Recognition of a YopX family protein by a nanobody

The site on this YopX family protein from Bacillales posed a problem of mixed chemistry. Much of it consisted of loops, with charged side chains lying among small polar residues and a few nonpolar ones. A binder had to repay the cost of stripping water from polar groups while also fitting the nonpolar surface. All structures and effects described here come from computational prediction, and real binding may differ.

Target sequence: MLTQYTGLKDKYGVEIYESDIALDPNKNIKGVICYDCHQARYKFVPLSLYHSNAGDGGWSGFELNVNRRLPEVIGNIYQNPDLLEEAR

Starting nanobody: QVQLQESGGGLVQPGGSLRLSCAASGSIFSRLPFGWYRQDPGKGRELVALIYSDGSTNYAGSVKGRFTISRDNAKNTVYLEMSSLKPEDTAVYYCNADDREAYDDDYDFWGQGTQVTVSS

The predicted pose of the binder on its target:
């Protein structure tokens, strides 16, 4: 599976790719790295929003950029589908 | 700095309603996006709802149609109106402020939480 490199690395130097699963350590939530076609940017999309997405190319969530805190990569949706389960 | 205080939690029966409030102190309330999160002890945290400075909103699929997030800039307060409550909605609910529109800032602020228990 080919996924797009975002051009960003997490604080441990791990490259962040589209479809990666990541942890926001401040909010203690998991999310998926998604490309928002409507706003032309990569976002950290919390799992609760990822699962409810309308499928129109837009994503709700938090924009990734080098000047803000970045989430920590913990897997991806293809190799680690079990990480897509919300812990309630 | 922004300080947040949640209130309005309690014990309700299934099908019941509650309104949570998040009172914010500080001068930048109207610029900040806010969110409600929920968590049981020893379990993961879930984003429930977001509200942006322009008033637009996002909801978790599990609460869409039942919960409404709103803000009152005159009172520096964010609300979560919860209806058709289910036992699975039982959690501590936290209010969060995060300045998603600013670079170089980490305005990730949290309240201490308010317990919602949907009985049995």

Numbering runs sequentially along each chain and follows no antibody scheme. Edited residues belong to the binder, and the partners they touch belong to the target. Each variant was compared with the baseline, the best design up to that point.

1. Pro33Asn + Asp99Leu + Tyr103Asp + Tyr107Glu changed one residue in CDR1 and three in CDR3. Asp99 had hydrogen-bonded through its backbone to Arg68, Tyr103 had rested against Asn67, and the others had no lasting partner. The edits were predicted to improve binding, and the variant became the baseline. Leu99 kept the backbone bond, Asp103 left Asn67, and Glu107 grazed Arg69. Extra negative charge near the target's arginines may have helped, though no edit was isolated.

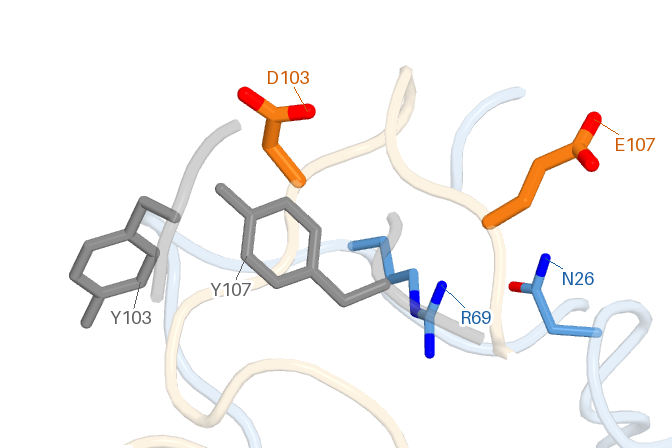
Tyr107Glu and Tyr103Asp near target Asn26 and Arg69, with the old binder laid onto the new pose (old side chains gray, new ones orange, target residues blue). Each close-up shows one of several predicted models, with close polar atoms joined by dashes; the description keeps to bonds found in a majority of the models.

2. Asp103Glu + Asp104Ser altered two CDR3 acids, the first without a steady partner and the second just reaching Arg69. The pair was expected to spare affinity, and the baseline stood. Glu103 brushed Asn67, Ser104 made no lasting contact, and binder Asp106 settled against Arg69. Both edited positions appeared peripheral.

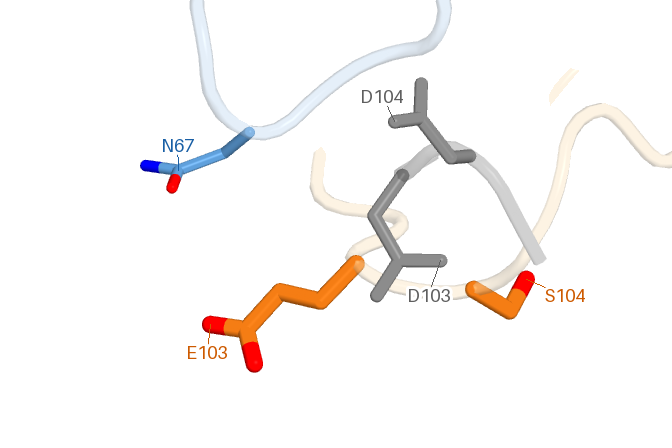
Asp104Ser and Asp103Glu near target Asn67, with the old binder overlaid on the new pose.

3. Leu50Ile + Asp98Arg + Arg100His + Asp104Ser spanned CDR2 and CDR3. Leu50 had lain against Phe62, Asp98 had formed salt bridges with Lys27 and Arg68, Arg100 had bonded through its backbone to Arg68, and Asp104 had grazed Arg69. The computed verdict was strongly unfavorable. No reliable binding arrangement emerged, so new contacts could not be read. Reversing the charge at 98, beside two target cations, was a plausible cause.

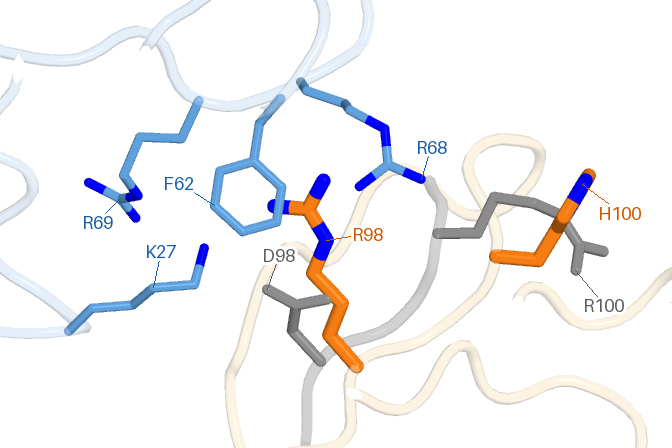
Asp98Arg and Arg100His with target Lys27, Phe62, Arg68 and Arg69.

4. Tyr52Asp + Asn58Tyr + Arg100Asn + Asp108Asn replaced four contacting residues. In CDR2, Tyr52 had bonded to the Gly61 backbone, while Asn58 had touched Leu49 and bonded to Ser60. In CDR3, the Arg100 backbone had held Arg68, and Asp108 had paired with Lys27 and Arg69. The set made for a much worse binder in the model. Asn100 still bonded to Arg68, but Asp52 had no partner, Tyr58 merely leaned on Ser60, and Asn108 barely reached its neighbors. The lost salt bridges and Ser60 bond probably both mattered.

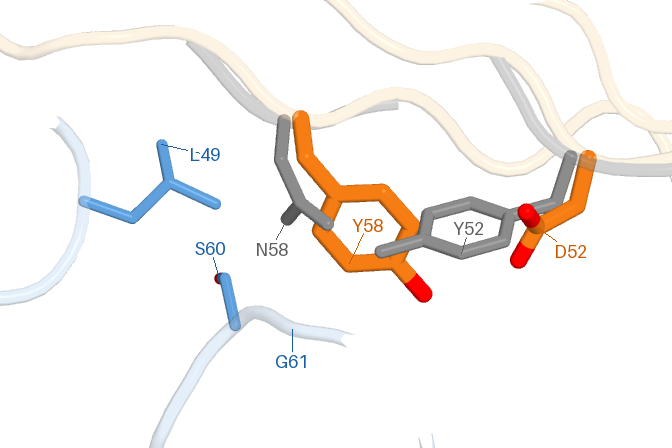
Asn58Tyr and Tyr52Asp with target Leu49, Ser60 and Gly61.

5. Leu50Ile + Leu99Asp + Asp108Trp addressed the Phe62 contact, a backbone bond to Arg68 and the salt bridges to Lys27 and Arg69, respectively. Applied to the baseline, the edits were predicted to disfavor binding. Ile50 still met Phe62, but Asp99 only grazed Arg68 and Trp108 only Asn26. Framework Arg45 of the binder also lost Lys27 and Ile29. Removing the carboxylate at 108 was again a likely cost.

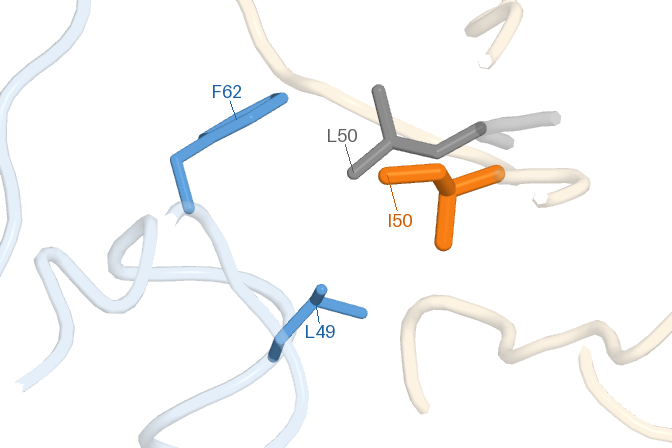
Leu50Ile with target Leu49 and Phe62.

6. Asn58His + Asn96Trp enlarged two asparagines, one engaged with Leu49 and Ser60, the other in CDR3 at the fringe of Lys27. Swapping them in left a far weaker predicted binder. The model could not place it with confidence. Either ring might have crowded the interface, but that remained conjecture.

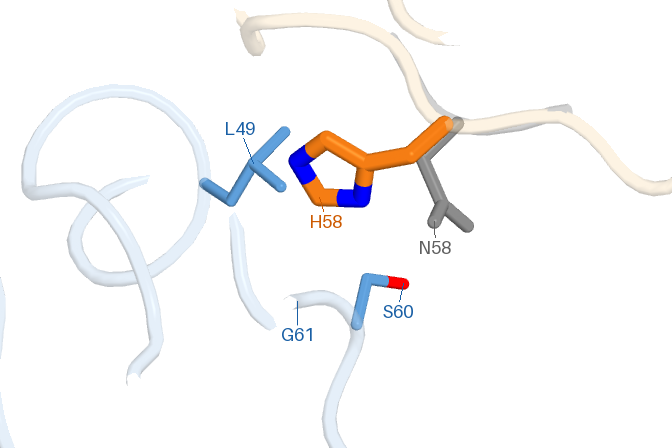
Asn58His with target Leu49, Ser60 and Gly61, the variant laid onto the earlier design's pose.

7. Tyr52Asn + Asn58Asp changed the CDR2 residues bonded to the Gly61 backbone and to Ser60. With these edits, the model suggested, binding would probably be improved, and the variant became the baseline. Asn52 had no steady contact, but Asp58 kept Ser60 and took over the bond to Gly61. A carboxylate of nearly asparagine's size can accept hydrogen bonds from both a hydroxyl and a backbone NH, which may have suited this loop.

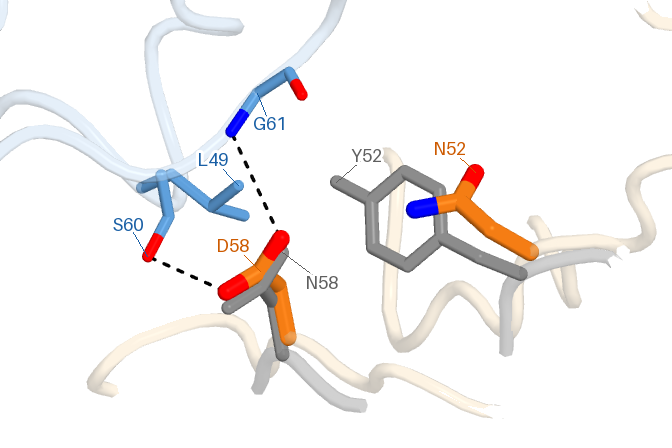
Asn58Asp and Tyr52Asn with target Leu49, Ser60 and Gly61.

8. Arg100Val + Asp104Ala removed two CDR3 charges. The Arg100 backbone had bonded to Arg68, and Asp104 now lay against Lys11. Computed affinity was essentially unaffected, so neither edit was kept. Val100 retained the bond, which needed no particular side chain, and Ala104 met Arg69 and the Asn67 backbone. These gains may have offset losses elsewhere, including the bond from binder Asp58 to Gly61.

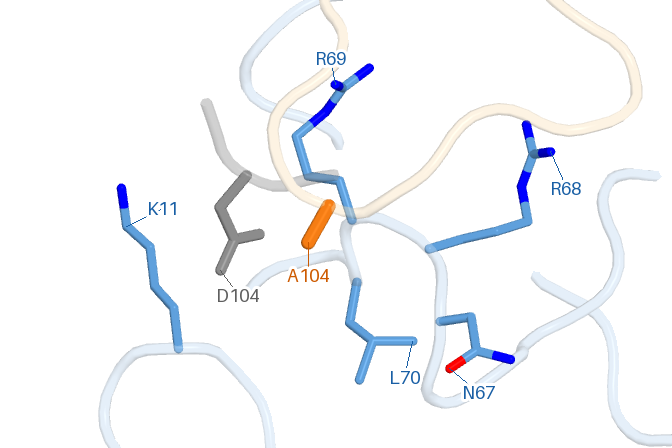
Asp104Ala with target Lys11, Asn67, Arg68, Arg69 and Leu70.

9. Glu101Asp + Ala102Asp + Glu107Trp lay within CDR3. Glu101 had skimmed Asn67 and Arg68, Ala102 had nestled against Arg69 with a bond between backbones, and Glu107 had skimmed Asn26 and Arg69. The predicted effect was neutral, and the baseline remained. Asp102 only brushed Asn65 and Asn67, and the other two had no steady partner. The backbone bond at 102 seemed dispensable.

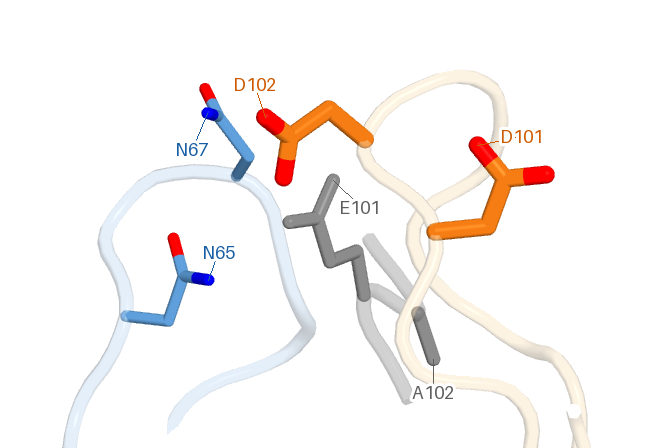
Ala102Asp and Glu101Asp near target Asn65 and Asn67, with the old binder overlaid on the new pose.

10. Asn96Asp + Glu101Ala + Asp104Phe changed residues that had touched Lys27, the edge of Asn67 and Arg68, and Lys11, respectively. The result was a much poorer binder by prediction. Asp96 gained a salt bridge to Lys27, but Ala101 and Phe104 found no partner, and binder Asp98 lost a salt bridge it had formed with Arg69. One new ion pair did not guarantee a gain, and the contacts left the size of the drop unexplained.

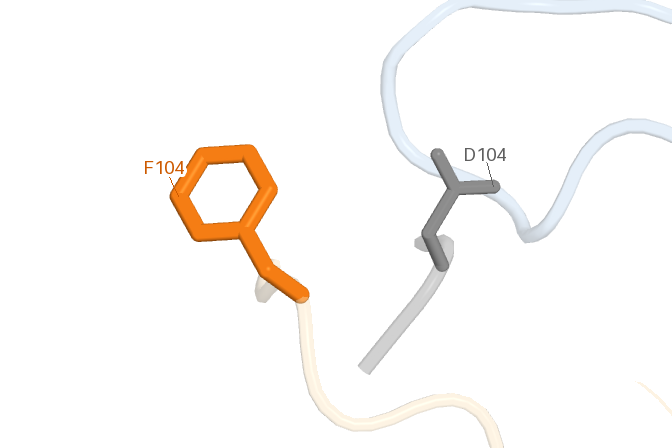
Asp104Phe, with the old binder overlaid on the new pose and no target residue near enough to draw.

11. Leu99Phe + Glu101Leu replaced a residue whose backbone bonded to Arg68 and an acid loosely touching Asn67 and Arg68. The pair disfavored modelled binding. Phe99 barely reached Arg68, Leu101 had no lasting contact, and binder Asp98 again parted from Arg69. As in variant 10, losing negative charge at 101 may have weakened attraction to the target's basic loop.

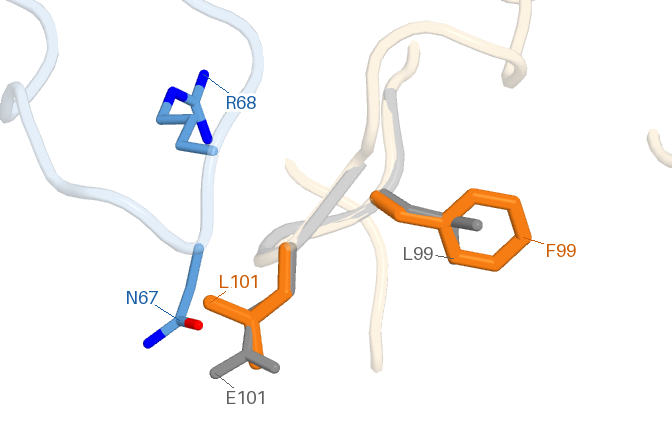
Glu101Leu and Leu99Phe with target Asn67 and Arg68.

12. Leu50Lys + Asp106Arg placed cations where Leu50 had met Phe62 and the Asp106 backbone had bonded to Arg69. The exchange left a much weaker binder in the prediction. Lys50 touched Phe62 and bonded to the Gly61 backbone, while Arg106 only grazed Asn26 and Arg69. Likely penalties were partial burial of the lysine's charge and repulsion between arginines.

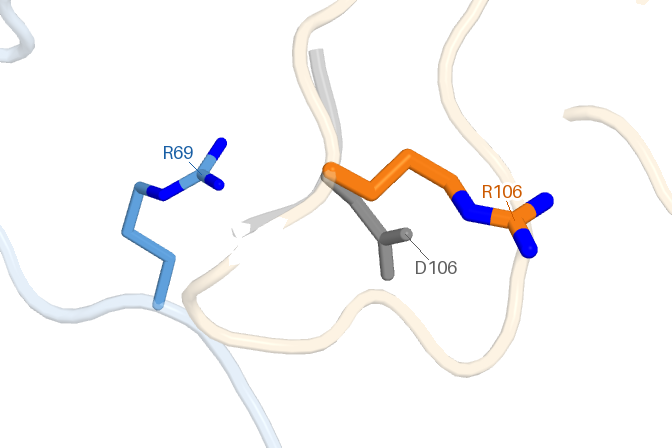
Asp106Arg with target Arg69.

13. Ala102Asp + Glu107Trp repeated part of variant 9, changing the alanine backbone-bonded to Arg69 and the glutamate near Asn26 and Arg69. Binding would probably be untouched, the model indicated, and the baseline was retained. Asp102 brushed Asn67 and Trp107 had no steady partner, while binder Asp106 formed a salt bridge with Arg68. CDR3 seemed able to trade one acidic contact for another.

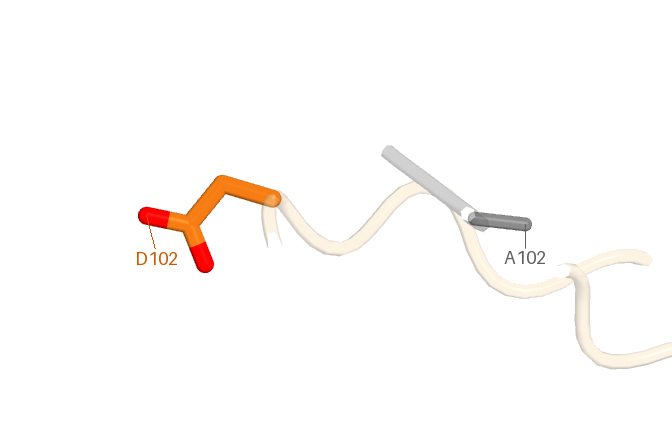
Ala102Asp, with the old binder overlaid on the new pose and no target residue within drawing range.

14. Leu50Trp + Asp58Glu + Ala102His + Asp104Glu enlarged four residues, which had contacted Phe62, Ser60 and Gly61, Arg69, and Lys11, respectively. The edits severely compromised predicted affinity. Trp50 reached both Phe62 and Lys27, and Glu58 kept Ser60 without Gly61, while His102 and Glu104 lost their former partners. Milder variants had also shed the Gly61 and Arg69 bonds, so added bulk in CDR2 was a likelier explanation.

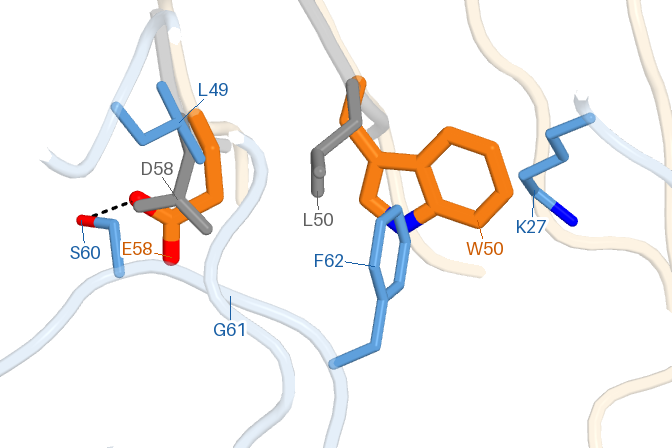
Asp58Glu and Leu50Trp with target Lys27, Leu49, Ser60, Gly61 and Phe62.

15. Leu32Ala + Ser53Thr + Arg100Val changed two residues without steady contacts, in CDR1 and CDR2, and the arginine whose backbone bonded to Arg68. The computed verdict was favorable, and this became the baseline. Ala32 and Thr53 remained without partners, and Val100 only grazed Arg68. Elsewhere, binder Tyr59 and Lys64 bonded to target Ser52, and binder Asp98 reached Phe62, although Asp58 released Gly61. Arg100Val had been part of neutral variant 8, so the gain may have involved indirect effects of the other edits on loop shape.

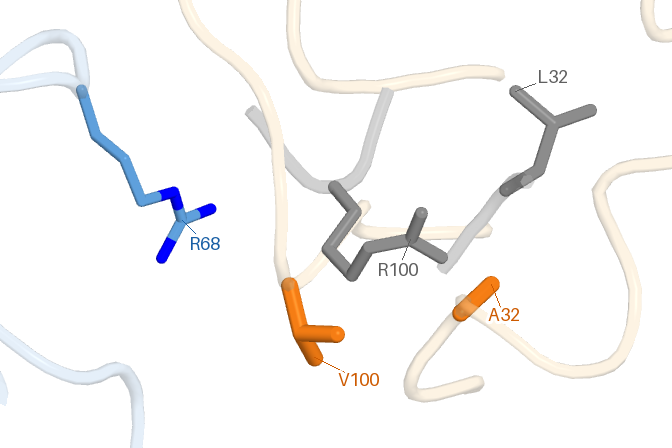
Arg100Val and Leu32Ala with target Arg68.

16. Leu99Asp + Asp103Thr + Glu107Tyr returned to CDR3. The Leu99 backbone had held Arg68, Asp103 had skimmed Asn67, and Glu107 now lay along Arg68 and Arg69, bonding to the latter's backbone. The set made for an unchanged predicted binder and was not adopted. The contacts at 99 and 103 persisted, and Tyr107 touched both arginines and bonded to Asn26. An aromatic ring apparently could stand in for the acid here.

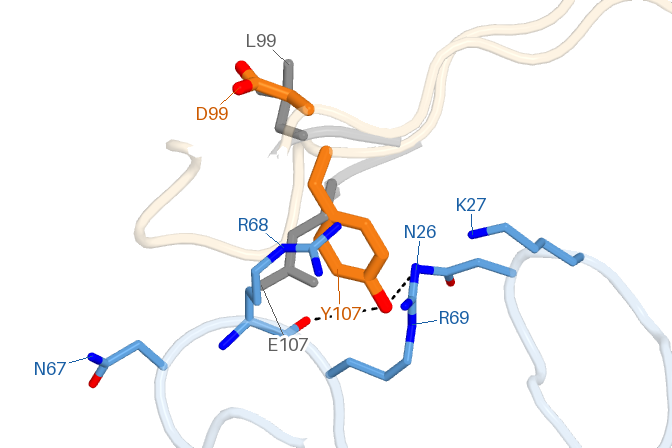
Glu107Tyr and Leu99Asp with target Asn26, Lys27, Asn67, Arg68 and Arg69.

17. Leu50Tyr + Leu99Ser + Ala102Gln replaced the partner of Phe62, a backbone partner of Arg68, and an alanine now barely touching Asn67 and Arg68. The edits were computed to disfavor binding. Tyr50 and Ser99 kept their contacts and Gln102 had none, but binder Asp98 lost Phe62 and binder Tyr59 lost Ser52. The larger ring at 50 may have displaced its neighbors.

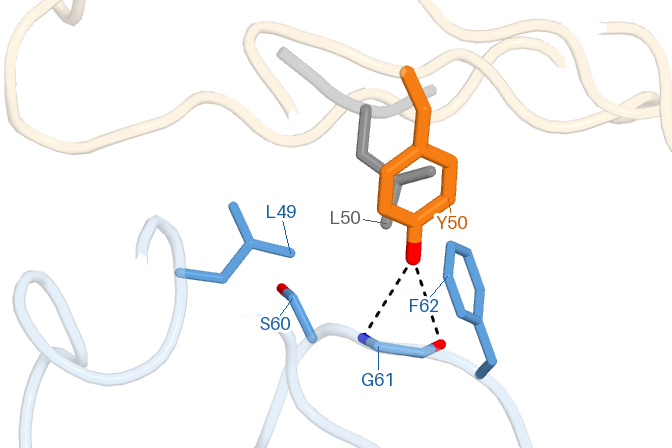
Leu50Tyr with target Leu49, Ser60, Gly61 and Phe62.

18. Asn52Tyr + Val100Gln + Glu107Tyr changed an asparagine without a partner, a valine at the edge of Arg68, and the glutamate lying along both arginines. The substitutions left a weaker modelled binder. Tyr52 only brushed Ser60 and Gly61, Gln100 grazed Arg68, and binder Lys64 lost target Ser52. Tyr107 kept the glutamate's contacts, added Asn26 and had been tolerated in variant 16, so suspicion fell on the other two edits.

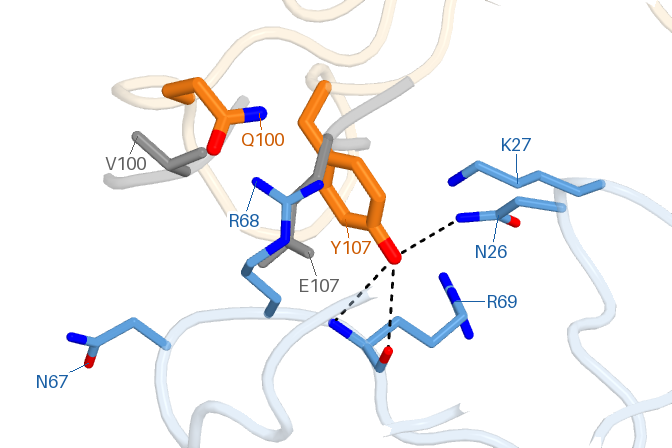
Glu107Tyr and Val100Gln with target Asn26, Lys27, Asn67, Arg68 and Arg69.

19. Leu99Phe + Asp103Asn + Glu107Asp altered the backbone partner of Arg68, a light contact with Asn67, and the glutamate against Arg68 and Arg69. Predicted binding was about the same, and the baseline stayed. Phe99 and Asn103 made only glancing contacts, while Asp107 exchanged packing for a salt bridge with Arg69. This tolerance of Phe99 pointed toward Glu101Leu as the cost in variant 11, although the baselines differed.

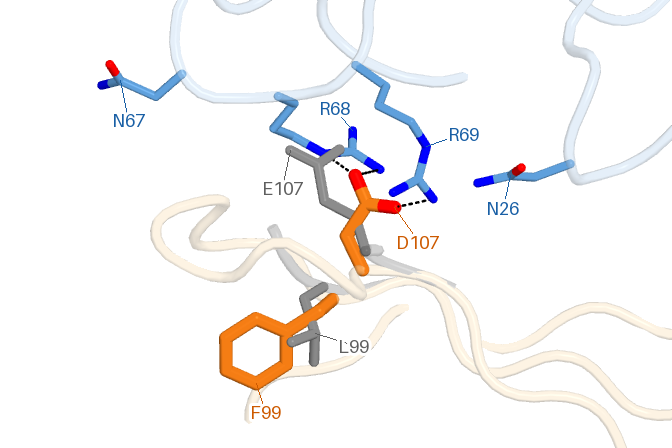
Glu107Asp and Leu99Phe with target Asn26, Asn67, Arg68 and Arg69.

The best design was variant 15, which also carried the edits of variants 1 and 7. Its interface was modelled with confidence, and it was predicted to bind far better than the starting nanobody.

Final sequence: QVQLQESGGGLVQPGGSLRLSCAASGSIFSRANFGWYRQDPGKGRELVALINTDGSTDYAGSVKGRFTISRDNAKNTVYLEMSSLKPEDTAVYYCNADLVEADDDDEDFWGQGTQVTVSS

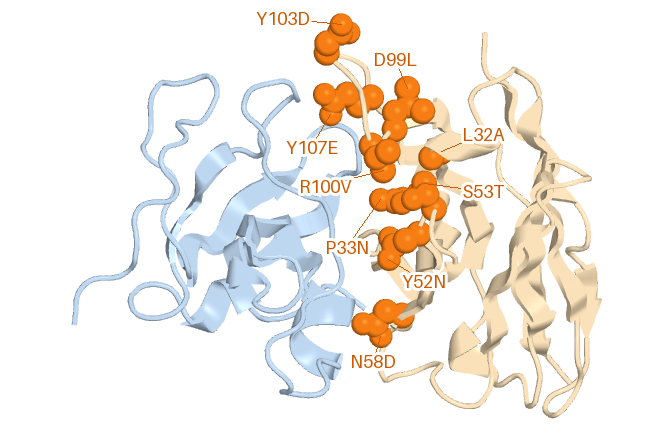
The whole final complex, with the target pale blue, the binder pale orange and side chains that differ from the start as orange spheres.

The predictions favored an acidic CDR3 facing target Lys27, Arg68 and Arg69, with binder Asp98 and Asp108 supplying the salt bridges. In CDR2 they favored leucine at 50 against target Phe62, and a compact hydrogen-bond acceptor at 58, with aspartate in the best design, against target Ser60. The unedited framework carried much of the rest: binder Tyr37, Arg45 and Trp110 gathered around target Lys27, Leu47 met target Pro46 and Leu49, and Asp40 and Glu46 paired with target Arg88.

Binder positions 99, 102, 103 and 107 each accepted several side chains. The predictions argued against cations at 98 or 106, removal of the acid at 101 or 108, larger residues at 58, and replacement of Leu50 or Asn96. Because every variant combined edits, these preferences remained inferences about the individual positions.